# Mutating a minibinder against a Streptomyces protein

The target was a peptidoglycan-binding domain-containing protein from an unclassified Streptomyces. Its site combined a short helix, neighbouring loops and lysine-bearing strands, faced by two helices of an 88-residue minibinder.

Target sequence: MNLRTHRAKLATVTLGTALAGVLAFGTSPASASASAGAINGSGTHGNDWEDEGTLTTTSYAQTNATCLWQRILSSEGVNRASGSETDFAISDIDGIFGKKTAYASAQLQKRWGLTTDAKIGPKTWTKASTHLKYVSGSTAAGGTLKLKYVGKTSSFAVTRNTKGFYQFYQDGGTRVASYKYRTCS

Starting binder: HHHSASSSESKRLLKNFLYEVEEDMAEIEEARAKASSSGKISSRDRKDLQELLAELQLHLRYIEKKAPSVAKEARKAFKEFEKEVKAQ

Folding the sequences together gives this model.
């Protein structure tokens, strides 16, 4: 695509070790799961989000991972309640997966042709990750990778830090997209 | 249609949009820096900048619809970016 110079950086991963690549990045695709503590990945960003934990009203419901998802919702121009024309707002970004978040999530899943269940699992995260564009930085282990999420109504910066954890700016600070805590509001 | 943003939300939308414009302006400067002594950016970079312009225009239209009170300032920033892209 237009910023596909990232693929050239992936190609510089001259490691013929898809095996070692799997081992060098720890384990199977499940290693980026909620047990790692935050949304994370390695290498090129394209599939980083495919094995992330499922957000629901009762799972990871009060976390910075939920806050990142709400940041995505606010960038996509989806309604926040049945019978309302009001879109999910920046002021709705609080890291709490409540009824507004569930409704807006279902609307976005419907737009994306996914199961409309308001559960933000691997398929929904994977679709969201296709909206990430490379901006700058390194895909090498220990590198920092600057991306942006390009939504229908706005874009915002997302960084993968040297530990492979995703972080984003929200409400006066840089927030790691943690499954373990909520600091984004 | 009754779903205009509050004053506070309109200011948040504007702040985010202005930041997006600043990021896109930086991409023009990067394309210029890659240009040789000719000062001409590549056809590929020109296409990329046109795509940024189209994306930013869609985001401006959202602000015009949902936050009309800040639309004039957002449009001014968009026009500055548009002018820079067209100058390439």
């Amino acid at each position: 695509m237009n910023l596909r110079t990232h693929r050239a950086k992936l190609a510089t991963v001259t490691l013929g070790t898809a095996l070692a690549g799997v081992l060098a990045f720890g384990t199977s695709p499940a290693s980026a799961s909620a047990s790692a503590g935050a949304i994370n990945g390695s290498g090129t960003h394209g599939n980083d989000w495919e094995d992330e934990g499922t957000l629901t009203t009762t799972s990871y419901a009060q976390t910075n991972a939920t806050c990142l998802w709400q940041r995505i919702l606010s960038s996509e121009g989806v309604n926040r309640a049945s019978g309302s024309e009001t879109d999910f707002a920046i002021s709705d970004i609080d890291g709490i997966f409540g009824k507004k978040t569930a409704y807006a999530s279902a609307q976005l899943q419907k737009r994306w042709g996914l199961t409309t269940d308001a559960k933000i699992g691997p398929k929904t995260w994977t679709k969201a990750s296709t909206h990430l564009k490379y901006v700058s930085g390194s895909t090498a282990a220990g590198g920092t990778l600057k991306l942006k999420y390009v939504g229908k109504t706005s874009s915002f910066a997302v960084t993968r830090n040297t530990k492979g954890f995703y972080q984003f700016y929200q409400d006066g600070g840089t927030r790691v997209a943690s499954y373990k805590y909520r600091t984004c509001s | 249609h009754h779903h205009s943003a509050s004053s506070s939300e309109s200011k948040r939308l504007l702040k985010n949009f202005l930041y997006e414009v600043e990021e896109d302006m930086a991409e023009i400067e990067e394309a210029r820096a890659k240009a040789s002594s000719s000062g001409k950016i590549s056809s590929r970079d020109r296409k990329d900048l046109q795509e940024l312009l189209a994306e930013l225009q869609l985001h401006l239209r959202y602000i015009e619809k949902k936050a009309p009170s800040v639309a004039k300032e957002a449009r001014k920033a968009f026009k500055e970016f548009e002018k820079e892209v067209k100058a390439q």

The binder's first helix ran from target Ile90 to target Lys146 and Lys148, while its second passed target Lys133, Thr153 and Asp87. All structures were predicted, and every outcome was computed from their interfaces rather than measured. Each step mutated the current lead, meaning the best design so far.

## Step 1

Phenylalanine went in place of second-helix His59, which had hydrogen-bonded to the backbone of target Gly151 and Ser154. Phenylalanine versus the current lead: predicted binding was far weaker. No reliable pose emerged, plausibly because phenylalanine lacks the ring nitrogens needed for those bonds.

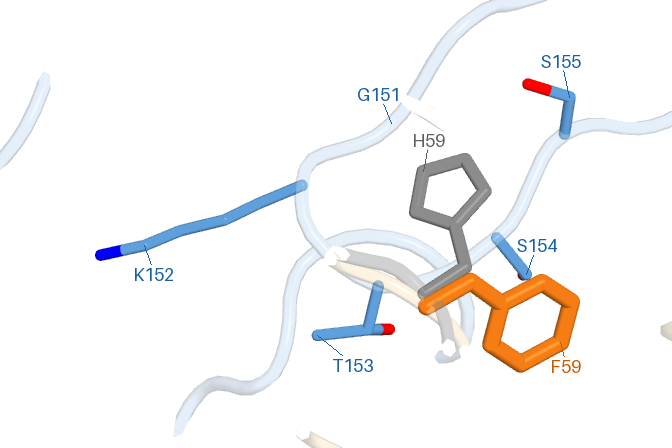
Phenylalanine (orange) in place of His59 (gray), overlaid on the earlier pose beside target Gly151 to Ser155 (blue). Only one of the repeated predictions is pictured each time, with dashes for its possible hydrogen bonds; the text goes by what most predictions agree on, which may be fewer bonds.

## Step 2

Arginine went in place of His1, which had no steady contact, and leucine in place of first-helix Glu20, which had hydrogen-bonded to the backbone of target Ser155. As a result, much predicted affinity was lost. The binder's placement became uncertain, perhaps because leucine cannot make that bond.

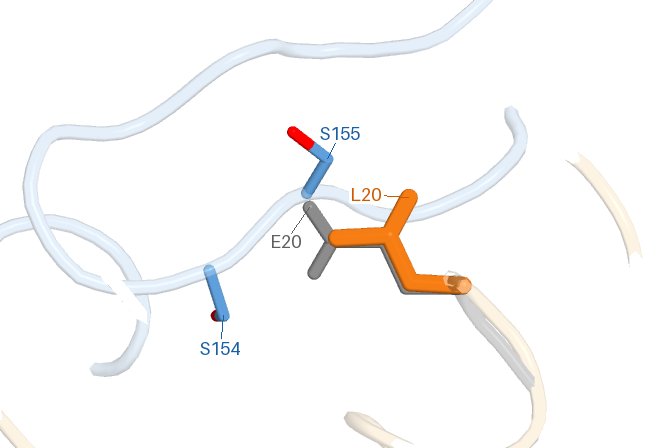
Leucine in place of Glu20, overlaid near target Ser154 and Ser155.

## Step 3

The first helix took valine in place of Arg12, which had rested on target Ile90, and asparagine in place of Glu27, a salt-bridge partner of target Lys148. The computed call: worse. Valine still met target Ile90, but asparagine only grazed target Val135, and binder Glu9 lost contacts with the short helix. Either mutation could have contributed.

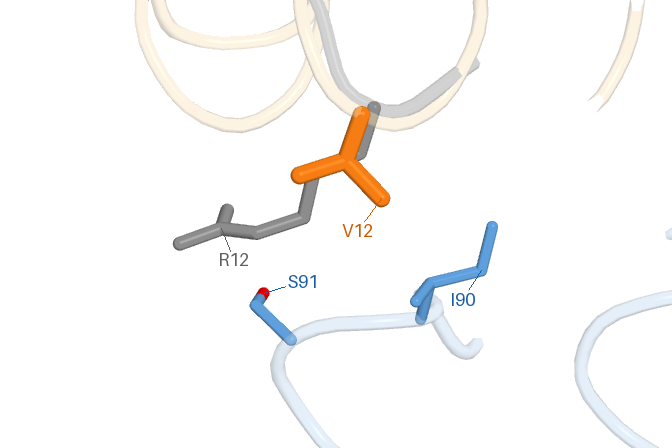
Valine in place of Arg12, near target Ile90 and Ser91.

## Step 4

Tyrosines went in place of first-helix Glu23, salt-bridged to target Lys146, and second-helix Lys66, hydrogen-bonded to the backbone of target Glu85. Against the current lead, modelled binding was far weaker. No dependable pose remained; bulky, neutral rings may have been poor substitutes for charged side chains.

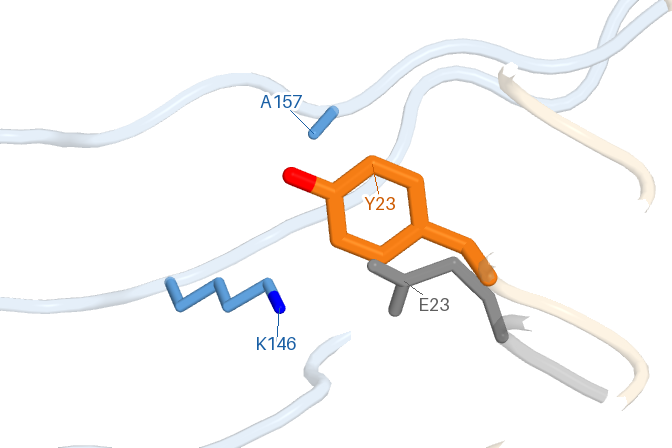
Tyrosine in place of Glu23, overlaid near target Lys146 and Ala157.

## Step 5

Glutamine went in place of Glu20, the partner of target Ser155, and aspartate in place of second-helix Glu51, which had no steady partner. With these mutations, expected affinity fell sharply. The pose was unresolved. Both replacements tried for Glu20 removed its charge, hinting that the charge mattered, though neither was tested alone.

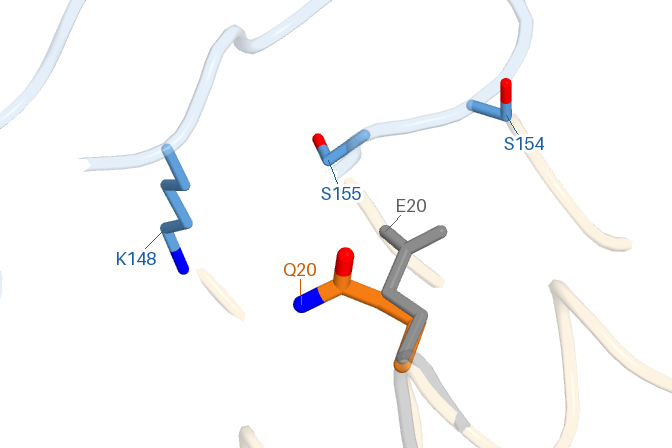
Glutamine in place of Glu20, overlaid near target Lys148, Ser154 and Ser155.

## Step 6

Histidine went in place of first-helix Asn16, which had brushed target Arg71 and Ile90, and lysine in place of His59, which had lain against target Thr153 to Ser155. The predicted verdict: far worse. No clear pose formed, possibly because flexible lysine could not reproduce the compact fit of His59.

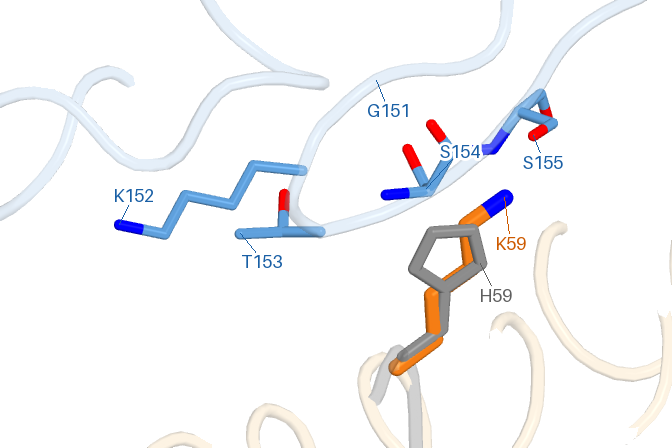
Lysine in place of His59, overlaid near target Gly151 to Ser155.

## Step 7

Tryptophan went in place of loop residue His3, which had touched target Glu85 and Thr86, and isoleucine in place of first-helix Glu9, hydrogen-bonded to the backbone of target Ile90 and Ser91. This pair versus the current lead: far weaker predicted binding. Placement was unreliable, perhaps because isoleucine's side chain offers no hydrogen bonds.

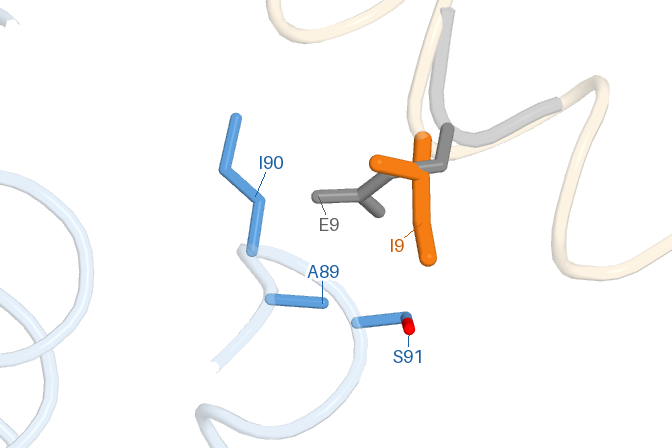
Isoleucine in place of Glu9, overlaid near target Ala89 to Ser91.

## Step 8

Threonine went in place of second-helix Asp48, which had no lasting target contact. As a result, much computed affinity was lost. No trustworthy pose emerged, and the contacts did not explain why.

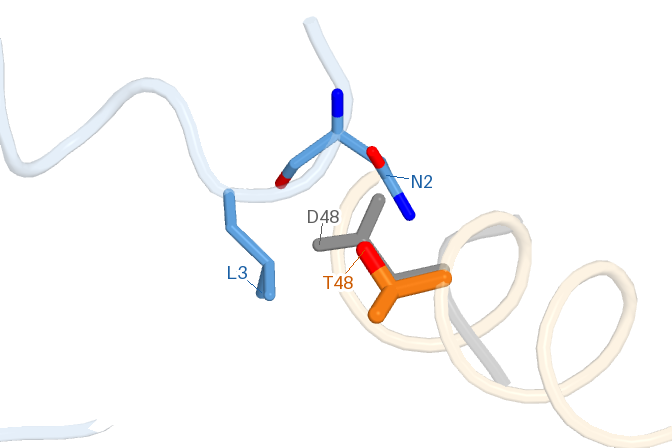
Threonine in place of Asp48, overlaid with target Asn2 and Leu3.

## Step 9

Methionine went in place of second-helix Leu58, which also lacked a steady contact. The computed call: better. Methionine settled against target Lys152, probably because its longer, flexible side chain could reach a loop that branched leucine could not. This variant became the current lead.

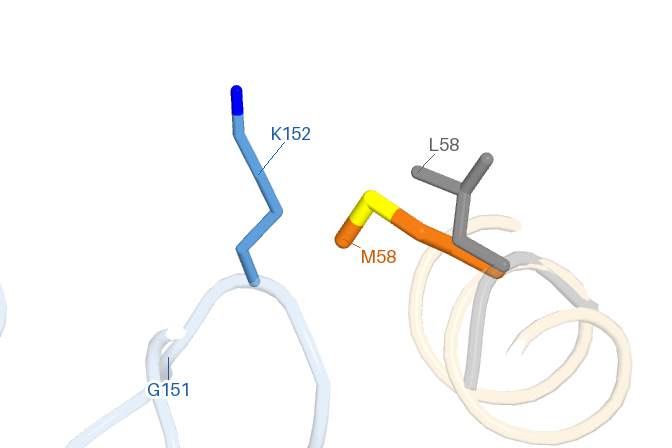
Methionine in place of Leu58, near target Gly151 and Lys152.

## Step 10

Glutamine went in place of Asn16, lightly touching target Arg71 and Ile90, and histidine in place of second-helix Tyr62, which had hydrogen-bonded to target Asp87 and leaned on target Thr153. Compared with the current lead, predicted binding was far weaker. The pose became uncertain; histidine may have been too short to span both partners.

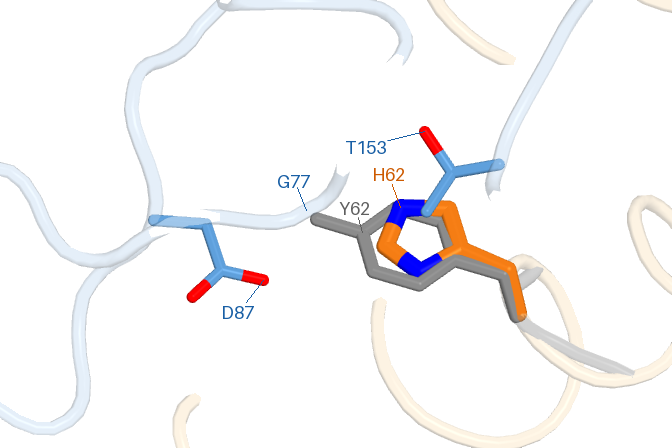
Histidine in place of Tyr62, overlaid near target Asp87 and Thr153.

## Step 11

Phenylalanine went in place of His59, the partner of target Gly151 and Ser154, now alongside binder Met58. As a result, expected affinity dropped steeply. No convincing pose appeared, suggesting that methionine could not compensate for losing histidine's polar ring.

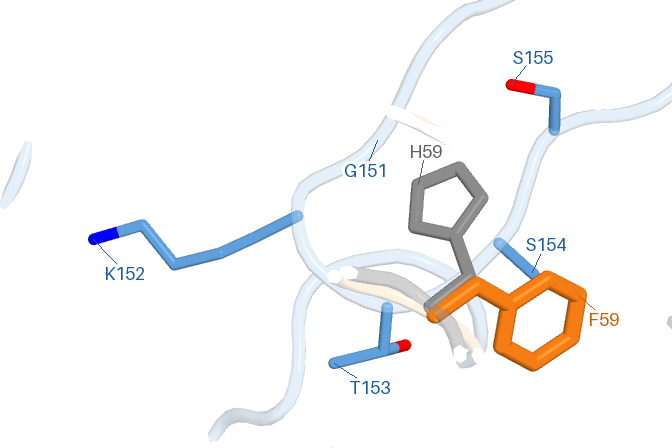
Phenylalanine in place of His59, overlaid near target Gly151 to Ser155.

## Step 12

Proline went in place of Glu9, which had touched target Ala89 and hydrogen-bonded to target Ile90 and Ser91. The modelled call: far worse. The binder could not be placed reliably. Proline probably forfeited those bonds and may also have distorted the first helix.

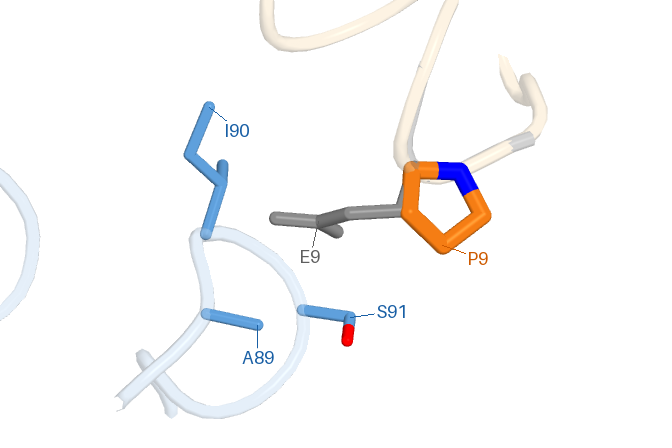
Proline in place of Glu9, overlaid near target Ala89 to Ser91.

## Step 13

Lysine went in place of first-helix Ser8, which had no steady contact, and histidine in place of Tyr62, the partner of target Asp87 and Thr153. These mutations versus the current lead: far weaker computed binding. The pose was again doubtful. Sharing a mutation with step 10 cast suspicion on the loss of tyrosine, without isolating it.

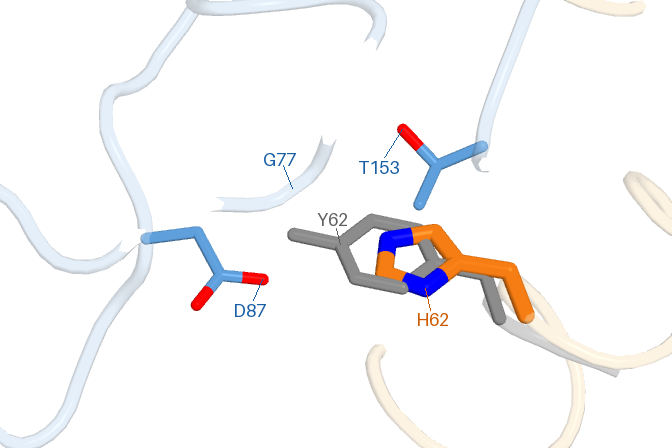
Histidine in place of Tyr62, near target Asp87 and Thr153.

## Step 14

Glutamine went in place of Asn16, which had skimmed target Arg71 and Ile90, and leucine in place of second-helix Glu55, which had salt-bridged to target Lys133 and touched target Val150. As a result, a great deal of predicted affinity was gained, and this became the current lead.

Gln16 lay against target Ile90 and Tyr169 and hydrogen-bonded to target Gln170, while Leu55 covered target Lys133 and Val150. Glutamine's extra carbon probably supplied reach, and leucine may have suited valine and lysine's hydrocarbon stem, but neither mutation could be credited alone.

The pose also shifted. Binder Tyr19 met target Tyr169, and binder Glu20 exchanged its bond to target Ser155 for a salt bridge with target Lys148 and contact with target Phe156. Binder Met58 left target Lys152, and binder His59 lost its bond to target Gly151.

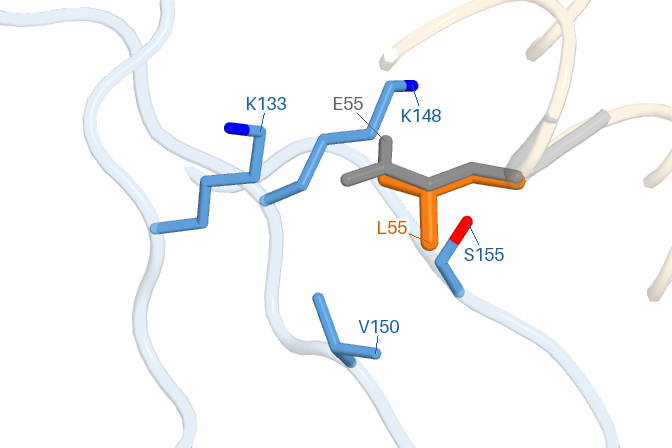
Leucine in place of Glu55 near target Lys133 and Val150, with the old binder laid onto the new pose.

## Step 15

Phenylalanine went in place of His59, now resting on target Ser154, and histidine in place of Tyr62, still bonded to target Asp87. The predicted call: far worse. No credible pose remained, consistent with earlier losses involving each mutation.

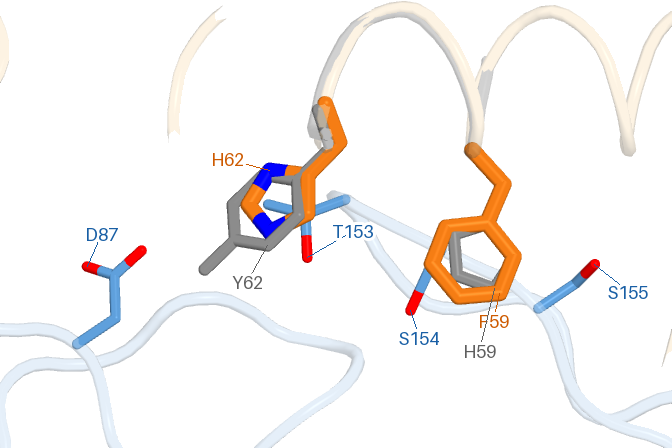
Phenylalanine and histidine in place of His59 and Tyr62, overlaid near target Asp87, Thr153 and Ser154.

## Step 16

Lysine went in place of His3, which had touched target Glu85, and phenylalanine in place of His59, beside target Ser154. Against the current lead, expected binding was far weaker. Placement was unresolved. His59 no longer made its backbone bonds in the lead, so its size or polarity may also have mattered, unless the lysine was responsible.

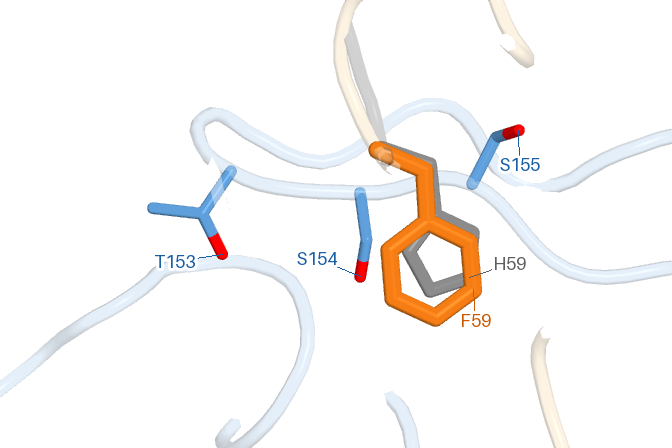
Phenylalanine in place of His59, overlaid near target Thr153 to Ser155.

## Step 17

Aspartate went in place of Glu9, which had engaged target Ala89 to Ser91, and tyrosine in place of first-helix Glu30, which had no steady partner. As a result, much modelled affinity was lost. Tyrosine reached target Ser136, but aspartate scarcely met the short helix. In the shifted pose, binder Leu13 left target Ile90, and binder Gln16 traded target Tyr169 and Gln170 for Ser154. Aspartate kept the charge but probably lacked the reach.

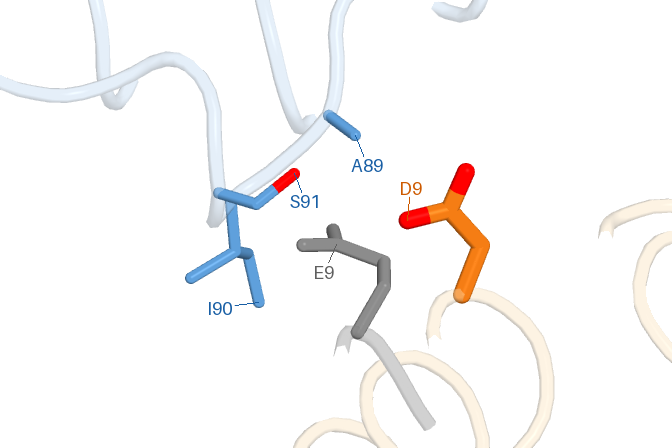
Aspartate in place of Glu9, near target Ala89 to Ser91.

## What the target wanted

The best design came from step 14 and was predicted to be far better than the start. It carried glutamine in place of Asn16, leucine in place of Glu55 and methionine in place of Leu58.

Final binder: HHHSASSSESKRLLKQFLYEVEEDMAEIEEARAKASSSGKISSRDRKDLQELLALLQMHLRYIEKKAPSVAKEARKAFKEFEKEVKAQ

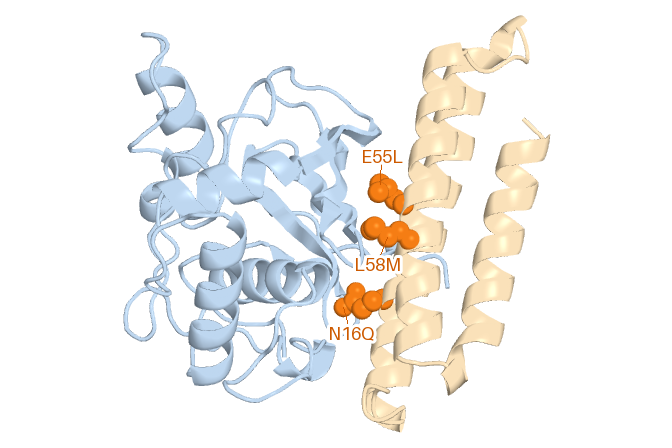
The final complex, with the target pale blue, the binder pale orange and the mutated side chains as orange spheres.

On the binder's first helix, the predictions favored a long acidic side chain at position 9 for target Ser91, with Arg12, Leu13 and Gln16 gathered around target Ile90 and Tyr19 against target Tyr169. Acidic residues at binder positions 20, 24 and 27 complemented target Lys146 and Lys148.

On the second helix, they favored hydrophobic side chains at positions 52, 55 and 58, a compact polar histidine at 59 beside target Ser154, and Tyr62 and Lys66 facing target Asp87.

They disfavored phenylalanine at binder position 59, proline at 9 and, without an evident contact, threonine at 48. Shortening Glu9 or Tyr62 and neutralizing the first helix's interface acids also looked risky, although that evidence came from paired mutations.